Client: The target is a DUF6894 domain-containing protein from Bosea: MPKYRFMTDDGDTLDLNPDWLDFPDDKAAIREAQRALADMARDSLPDGPHRVMRVVVEVVGGGVVYQASLEFNGEASSDMRAKANAGFAHGNGKLT

The starting binder is a nanobody: EVQLVESGGGLVQAGGSLRLSCVASGIIVSLHILAWYRQPPGNERDWVATIRGEKLQYADSVKGRFTVSRDNAKNTLYLQMNSLEPEDTATYYCWDFNNLIWGQGTLVTVSS

Co-folded model of the target and the binder:
């Protein structure tokens, strides 16, 4: 089987020294990378207002064959209320 | 165009020291995740060390012997290698994780 490694950044921890794993082809390795990226998002959120998570797939003898990332941006309700109150100052009876 | 150019490799006796340089163009080294890898003869590239902002990480096999630093004015990443051992013999590569760009490598040979 071809050997692949999955280099990851979950926004806090880099893993640039992963073990080589056997997959039947690039499609199988890419599918696993996409799954890993989704798992990072589940495990890392809601840890802060901004986070970028990334996976890079390399095959033995072939270099990088895939990369993907997810970017999270969140805004807390206190910030949203401040925006709504500023909008309210421009129009009576309008909640913004 | 992003380029990474390694230099400073050579032949050195066991216990000796070398300093490798990686000169970058097309990026600002302080803003990227950069790494050193090494490829021993007949093997794949193995991770050596990473710099991300002010955070440094090292492979267990090089901790205490190798030090990564950078010079932002020269846009250059360094690898100081001390107490070299024959198993450190490899072609050393600089890698930009953000752009997935490798340098051409510099050969380090450590003789016993």
């Amino acid at each position: 089987m071809p050997k692949y490694r999955f280099m990851t950044d979950d926004g806090d921890t880099l893993d640039l020294n992963p073990d080589w794993l056997d997959f039947p082809d690039d499609k199988a390795a890419i599918r696993e990378a996409q799954r890993a990226l989704a798992d990072m998002a589940r495990d890392s959120l809601p840890d802060g207002p901004h986070r970028v998570m990334r996976v890079v797939v390399e095959v033995v003898g072939g270099g990088v064959v895939y990369q993907a990332s997810l970017e999270f941006n969140g805004e807390a309700s206190s910030d949203m209320r401040a925006k709504a109150n500023a909008g309210f100052a421009h129009g009576n009876g309008k909640l913004t | 165009e992003v380029q990474l150019v390694e230099s400073g490799g050579g032949l050195v006796q066991a216990g000796g020291s070398l300093r490798l340089s990686c000169v970058a163009s097309g990026i600002i080294v302080s803003l990227h995740i950069l790494a050193w890898y090494r490829q021993p003869p007949g093997n794949e590239r193995d991770w050596v060390a990473t710099i991300r902002g002010e955070k440094l990480q090292y492979a267990d096999s090089v901790k205490g012997r190798f030090t990564v630093s950078r010079d932002n004015a020269k846009n250059t990443l360094y690898l100081q290698m001390n107490s070299l051992e024959p198993e450190d013999t490899a072609t050393y590569y600089c890698w930009d994780f953000n752009n997935l760009i490798w340098g051409q490598g510099t050969l380090v040979t450590v003789s016993s």

How does it sit?

Consultant: It lies against target strands and loops. In its CDR3, Trp95 packs against target Met7 and Leu16, Phe97 against Asp9, Leu14, Leu16, Arg54 and Val56, and Leu100 against Val56 and Gln67. Its CDR1 Ile33 meets target Leu14, and its CDR2 Arg52 forms a salt bridge with target Asp9. Framework residues add packing and hydrogen bonds.

Numbering is sequential along each chain, not an antibody scheme. All structures and outcomes here are computed predictions, untested by experiment.

Client: Say we put L100F into the binder. Gain, loss or no real change?

Consultant: A large predicted loss. Leucine rests on target Val56 and Gln67, but with phenylalanine no reliable pose emerges. Both are hydrophobic, so the ring's bulk may be the trouble.

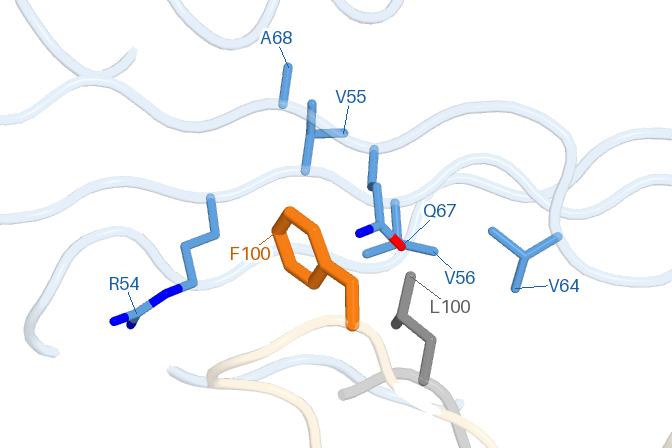
L100F near target Val56 and Gln67, with the old side chain gray, the new one orange and target residues blue. In every panel, a dashed line is a polar contact in that particular model; the description keeps to bonds found in a majority of the models.

Client: Which way does W95V move binding?

Consultant: Sharply downward, in the prediction. The complex becomes uncertain, probably because valine is too short to cover target Met7 and Leu16 as tryptophan's broad ring does.

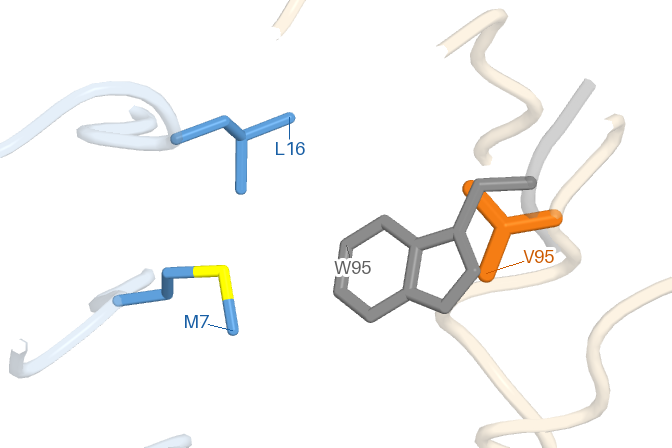
W95V with target Met7 and Leu16.

Client: What is expected of A35T/L100Y against the working design?

Consultant: Likely much impaired, with no dependable pose. Binder Ala35 only grazes target Leu16, and tyrosine brings another ring to position 100. That echoes L100F, though either swap could be responsible.

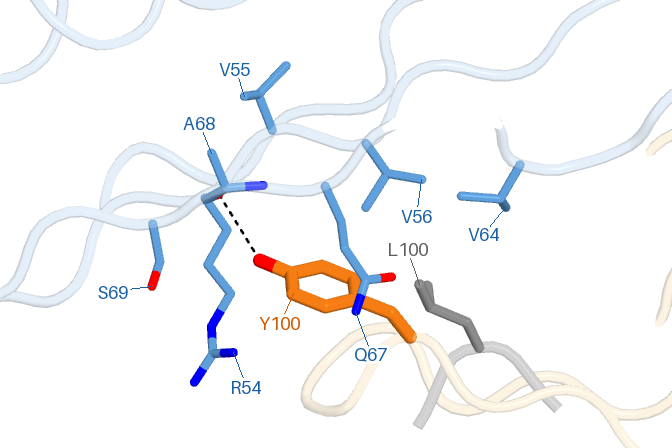
L100Y with target Arg54, Val56, Val64 and Gln67.

Client: Suppose we make I33F. Gain or loss?

Consultant: A large predicted loss. Isoleucine sits against target Leu14, while the variant finds no convincing placement. A rigid ring may not fit where the branched chain does.

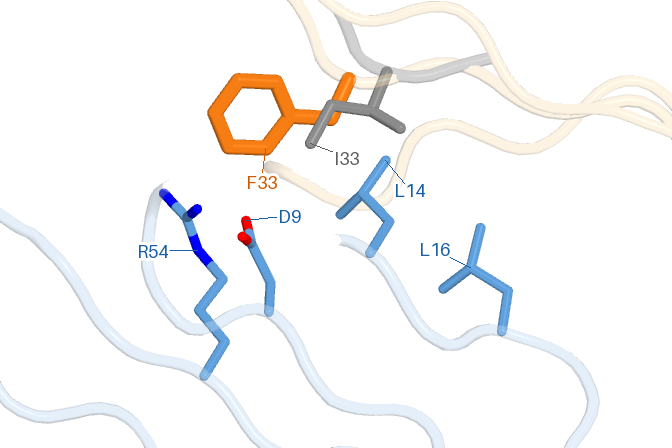
I33F with target Asp9, Leu14, Leu16 and Arg54.

Client: And the direction for F97D?

Consultant: Predicted binding falls steeply, and the pose is unresolved. The swap removes a ring from target Leu14, Leu16 and Val56 and puts negative charge near target Asp9. Both plausibly hurt.

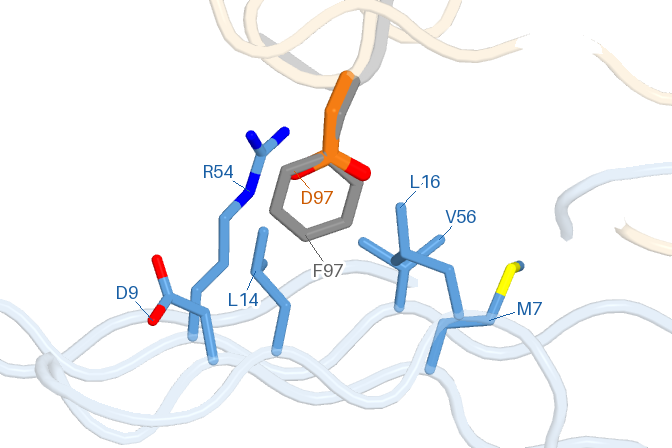
F97D laid onto the earlier design's pose, with target Asp9, Leu14, Leu16 and Val56.

Client: How should F97L/L100F compare?

Consultant: Likely impaired, though less severely than L100F alone. Leucine offers the target's hydrophobic patch less surface than Phe97, and the ring returns at 100. With no trustworthy pose, contacts can't explain the milder drop.

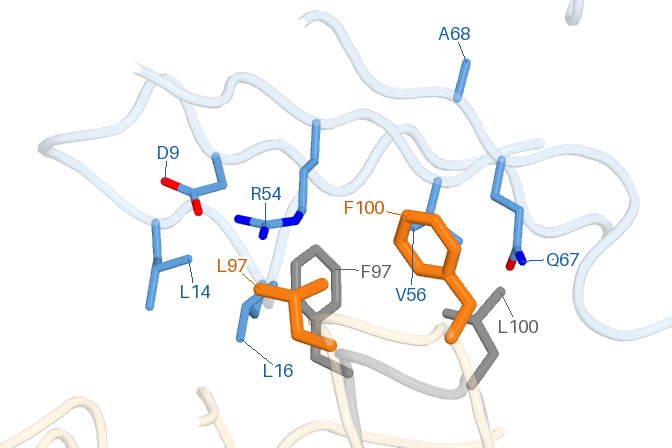
F97L/L100F with target Leu14, Leu16, Val56 and Gln67.

Client: Say we try K55V/L100K. Any gain or loss?

Consultant: A large predicted loss, without a settled pose. Binder Lys55 only brushes target Asp12, while the new lysine puts a long, charged chain by target Val56. I suspect the latter, but this round can't separate them.

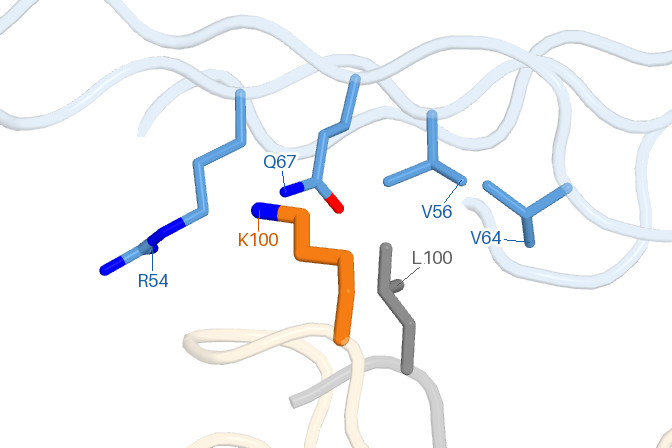
L100K with target Arg54, Val56, Val64 and Gln67.

Client: Which direction for F97Y?

Consultant: No real shift is predicted. Tyrosine keeps target Leu14, Leu16 and the backbone hydrogen bond to Arg54, but loses Asp9 and Val56, while binder Leu100 picks up target Arg54. Retaining the ring seems sufficient. The working design keeps Phe97.

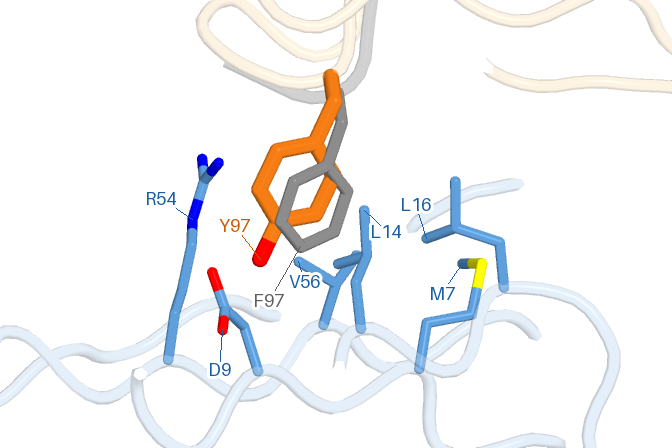
F97Y with target Leu14, Leu16, Arg54 and Val56.

Client: What is the expected outcome of A35P?

Consultant: Likely improved, so Pro35 enters the working design. Where alanine hardly reaches target Leu16, proline packs against it. Binder Trp95 loses that leucine, and binder Phe97 and Asn98 lose their backbone hydrogen bonds to target Arg54. The closer nonpolar fit apparently outweighs those costs.

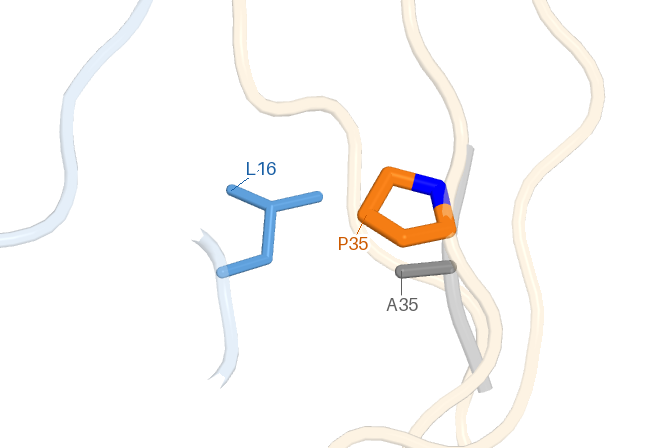
A35P with target Leu16.

Client: Suppose we add I33Y/L100E. Gain or loss?

Consultant: A large predicted loss, with no credible pose. A ring again replaces the isoleucine on target Leu14, and a charge replaces the leucine on target Val56. Either could suffice.

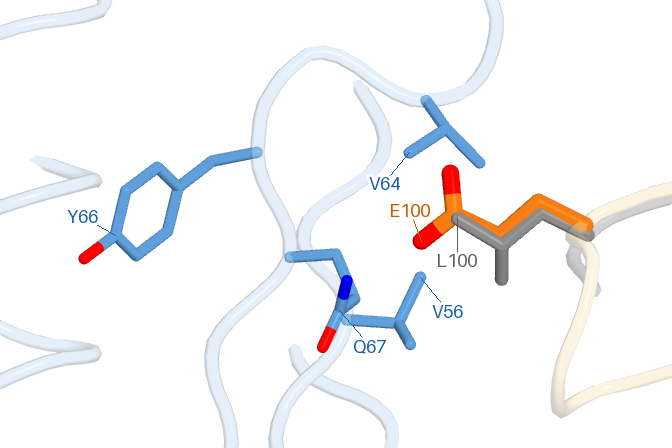
L100E laid onto the earlier design's pose, with target Val56, Val64 and Gln67.

Client: Where does R52G take binding?

Consultant: Downward, as modelled. In the working design, arginine pairs with target Asp9 and lies against Leu14. Glycine holds neither, suggesting that arginine's charge, its long hydrocarbon stem, or both are useful.

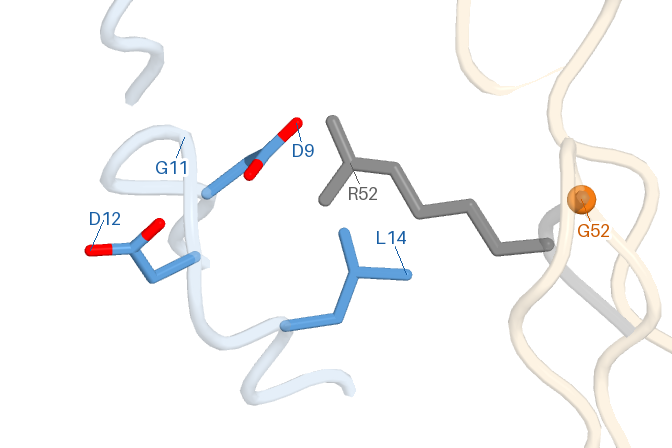
R52G with target Asp9 and Leu14.

Client: How is L100R expected to fare?

Consultant: Likely much impaired. Leucine's packing on target Val56 and Gln67 gives way to an uncertain pose. Arginine is probably too long for this spot, and its charge is a poor match for valine.

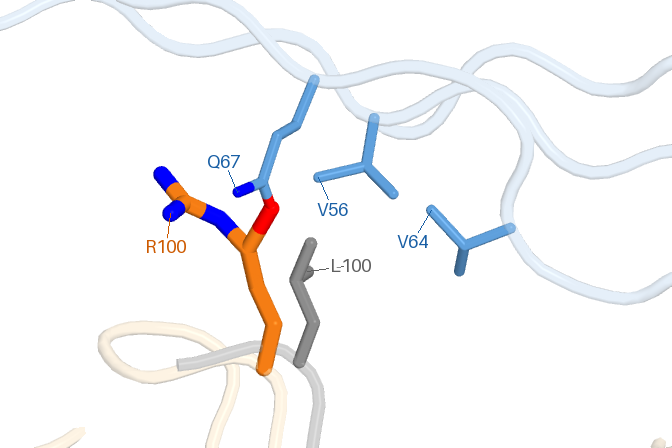
L100R with target Val56, Val64 and Gln67.

Client: Say we use L100D. Gain or loss?

Consultant: A predicted loss, though milder than arginine's. Aspartate keeps target Gln67 but trades Val56 for Val64, and binder Phe97 and Asn98 regain their backbone hydrogen bonds to target Arg54. A short chain seems to fit, but charge beside valines probably costs something.

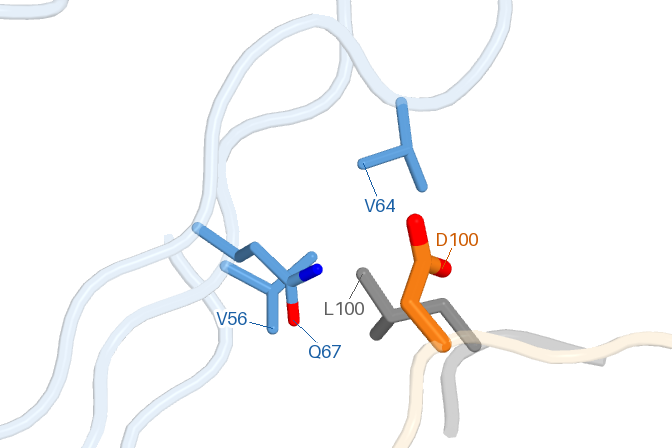
L100D with target Val56, Val64 and Gln67.

Client: Does N98D move binding either way?

Consultant: Not appreciably, by prediction. Asparagine's glancing contact with target Arg54 becomes a salt bridge, and binder Phe97 recovers its backbone bond there. Shedding water from the charges may cancel the benefit. Asn98 stays.

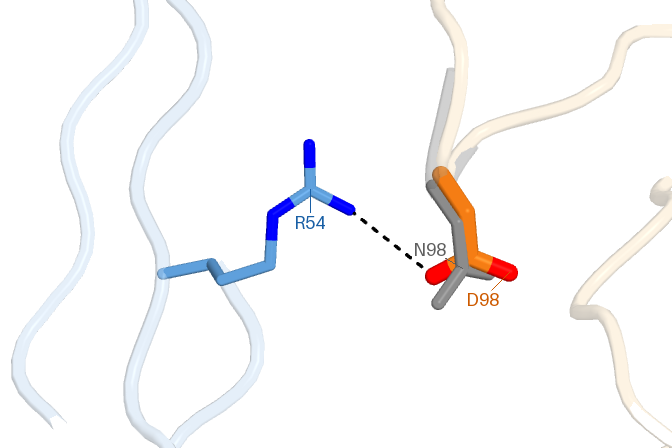
N98D with target Arg54.

Client: What is expected of N99S/L100T?

Consultant: Likely improved, and both swaps carry forward. Binder Asn99 has no lasting target contact, whereas serine just reaches target Gln67. Threonine keeps target Val56 and Gln67 and adds Val64, while binder Phe97 gains target Thr8. A compact, uncharged residue may suit position 100, but neither swap is isolated, so the credit is shared.

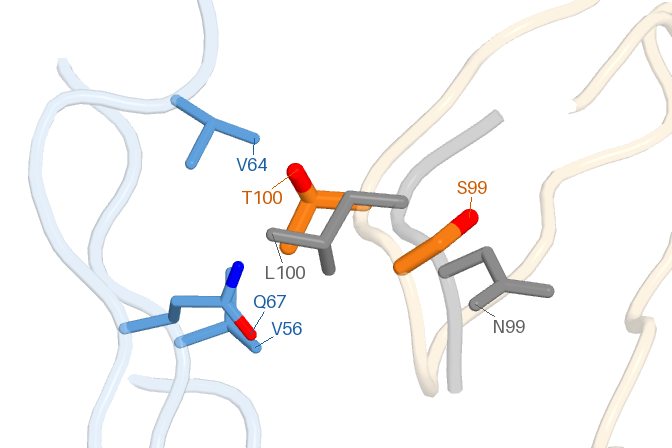
N99S/L100T with target Val56, Val64 and Gln67.

Client: Suppose we make T50V. Gain or loss?

Consultant: A predicted gain, so it is kept. Threonine packs against target Leu16, and valine reaches Leu14 as well. Replacing a hydroxyl with a methyl preserves the shape and presumably suits the two leucines better.

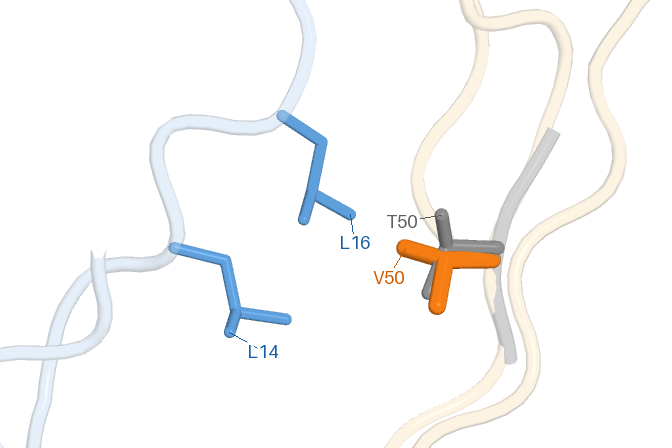
T50V with target Leu14 and Leu16.

Client: Which design is best overall?

Consultant: The one carrying A35P/T50V/N99S/L100T. It is predicted to bind far better than the start, with moderate confidence in its interface: EVQLVESGGGLVQAGGSLRLSCVASGIIVSLHILPWYRQPPGNERDWVAVIRGEKLQYADSVKGRFTVSRDNAKNTLYLQMNSLEPEDTATYYCWDFNSTIWGQGTLVTVSS

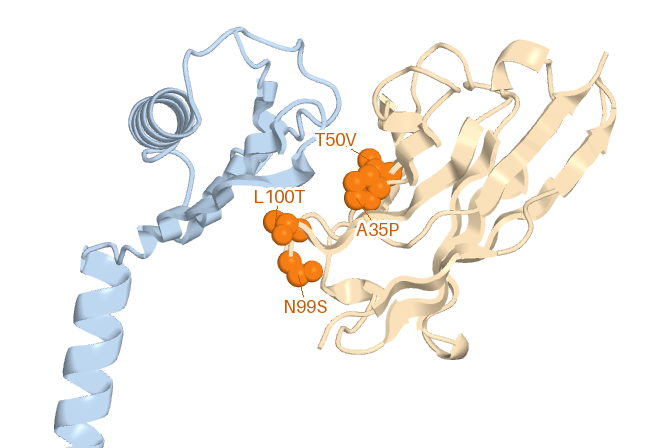
The final complex, with the target pale blue, the binder pale orange and side chains that differ from the start as orange spheres.

Client: So what does this target want from a binder?

Consultant: The predictions favor close nonpolar packing over target Met7, Leu14, Leu16 and Val56. On the binder, that means Ile33, Pro35 and Val50 around the leucines, the broad Trp95, and an aromatic ring at 97. They also favor Arg52 opposite target Asp9, and a compact, uncharged residue at 100, best as Thr100 alongside Ser99.

The binder's framework residues Tyr37, Glu44, Arg45 and Trp47 complete the modelled interface, although no round varies them.

The predictions argue against rings at binder positions 33 and 100, charge at 97 or 100, and shrinking Trp95 or Arg52. An added salt bridge to target Arg54 brings no clear predicted benefit.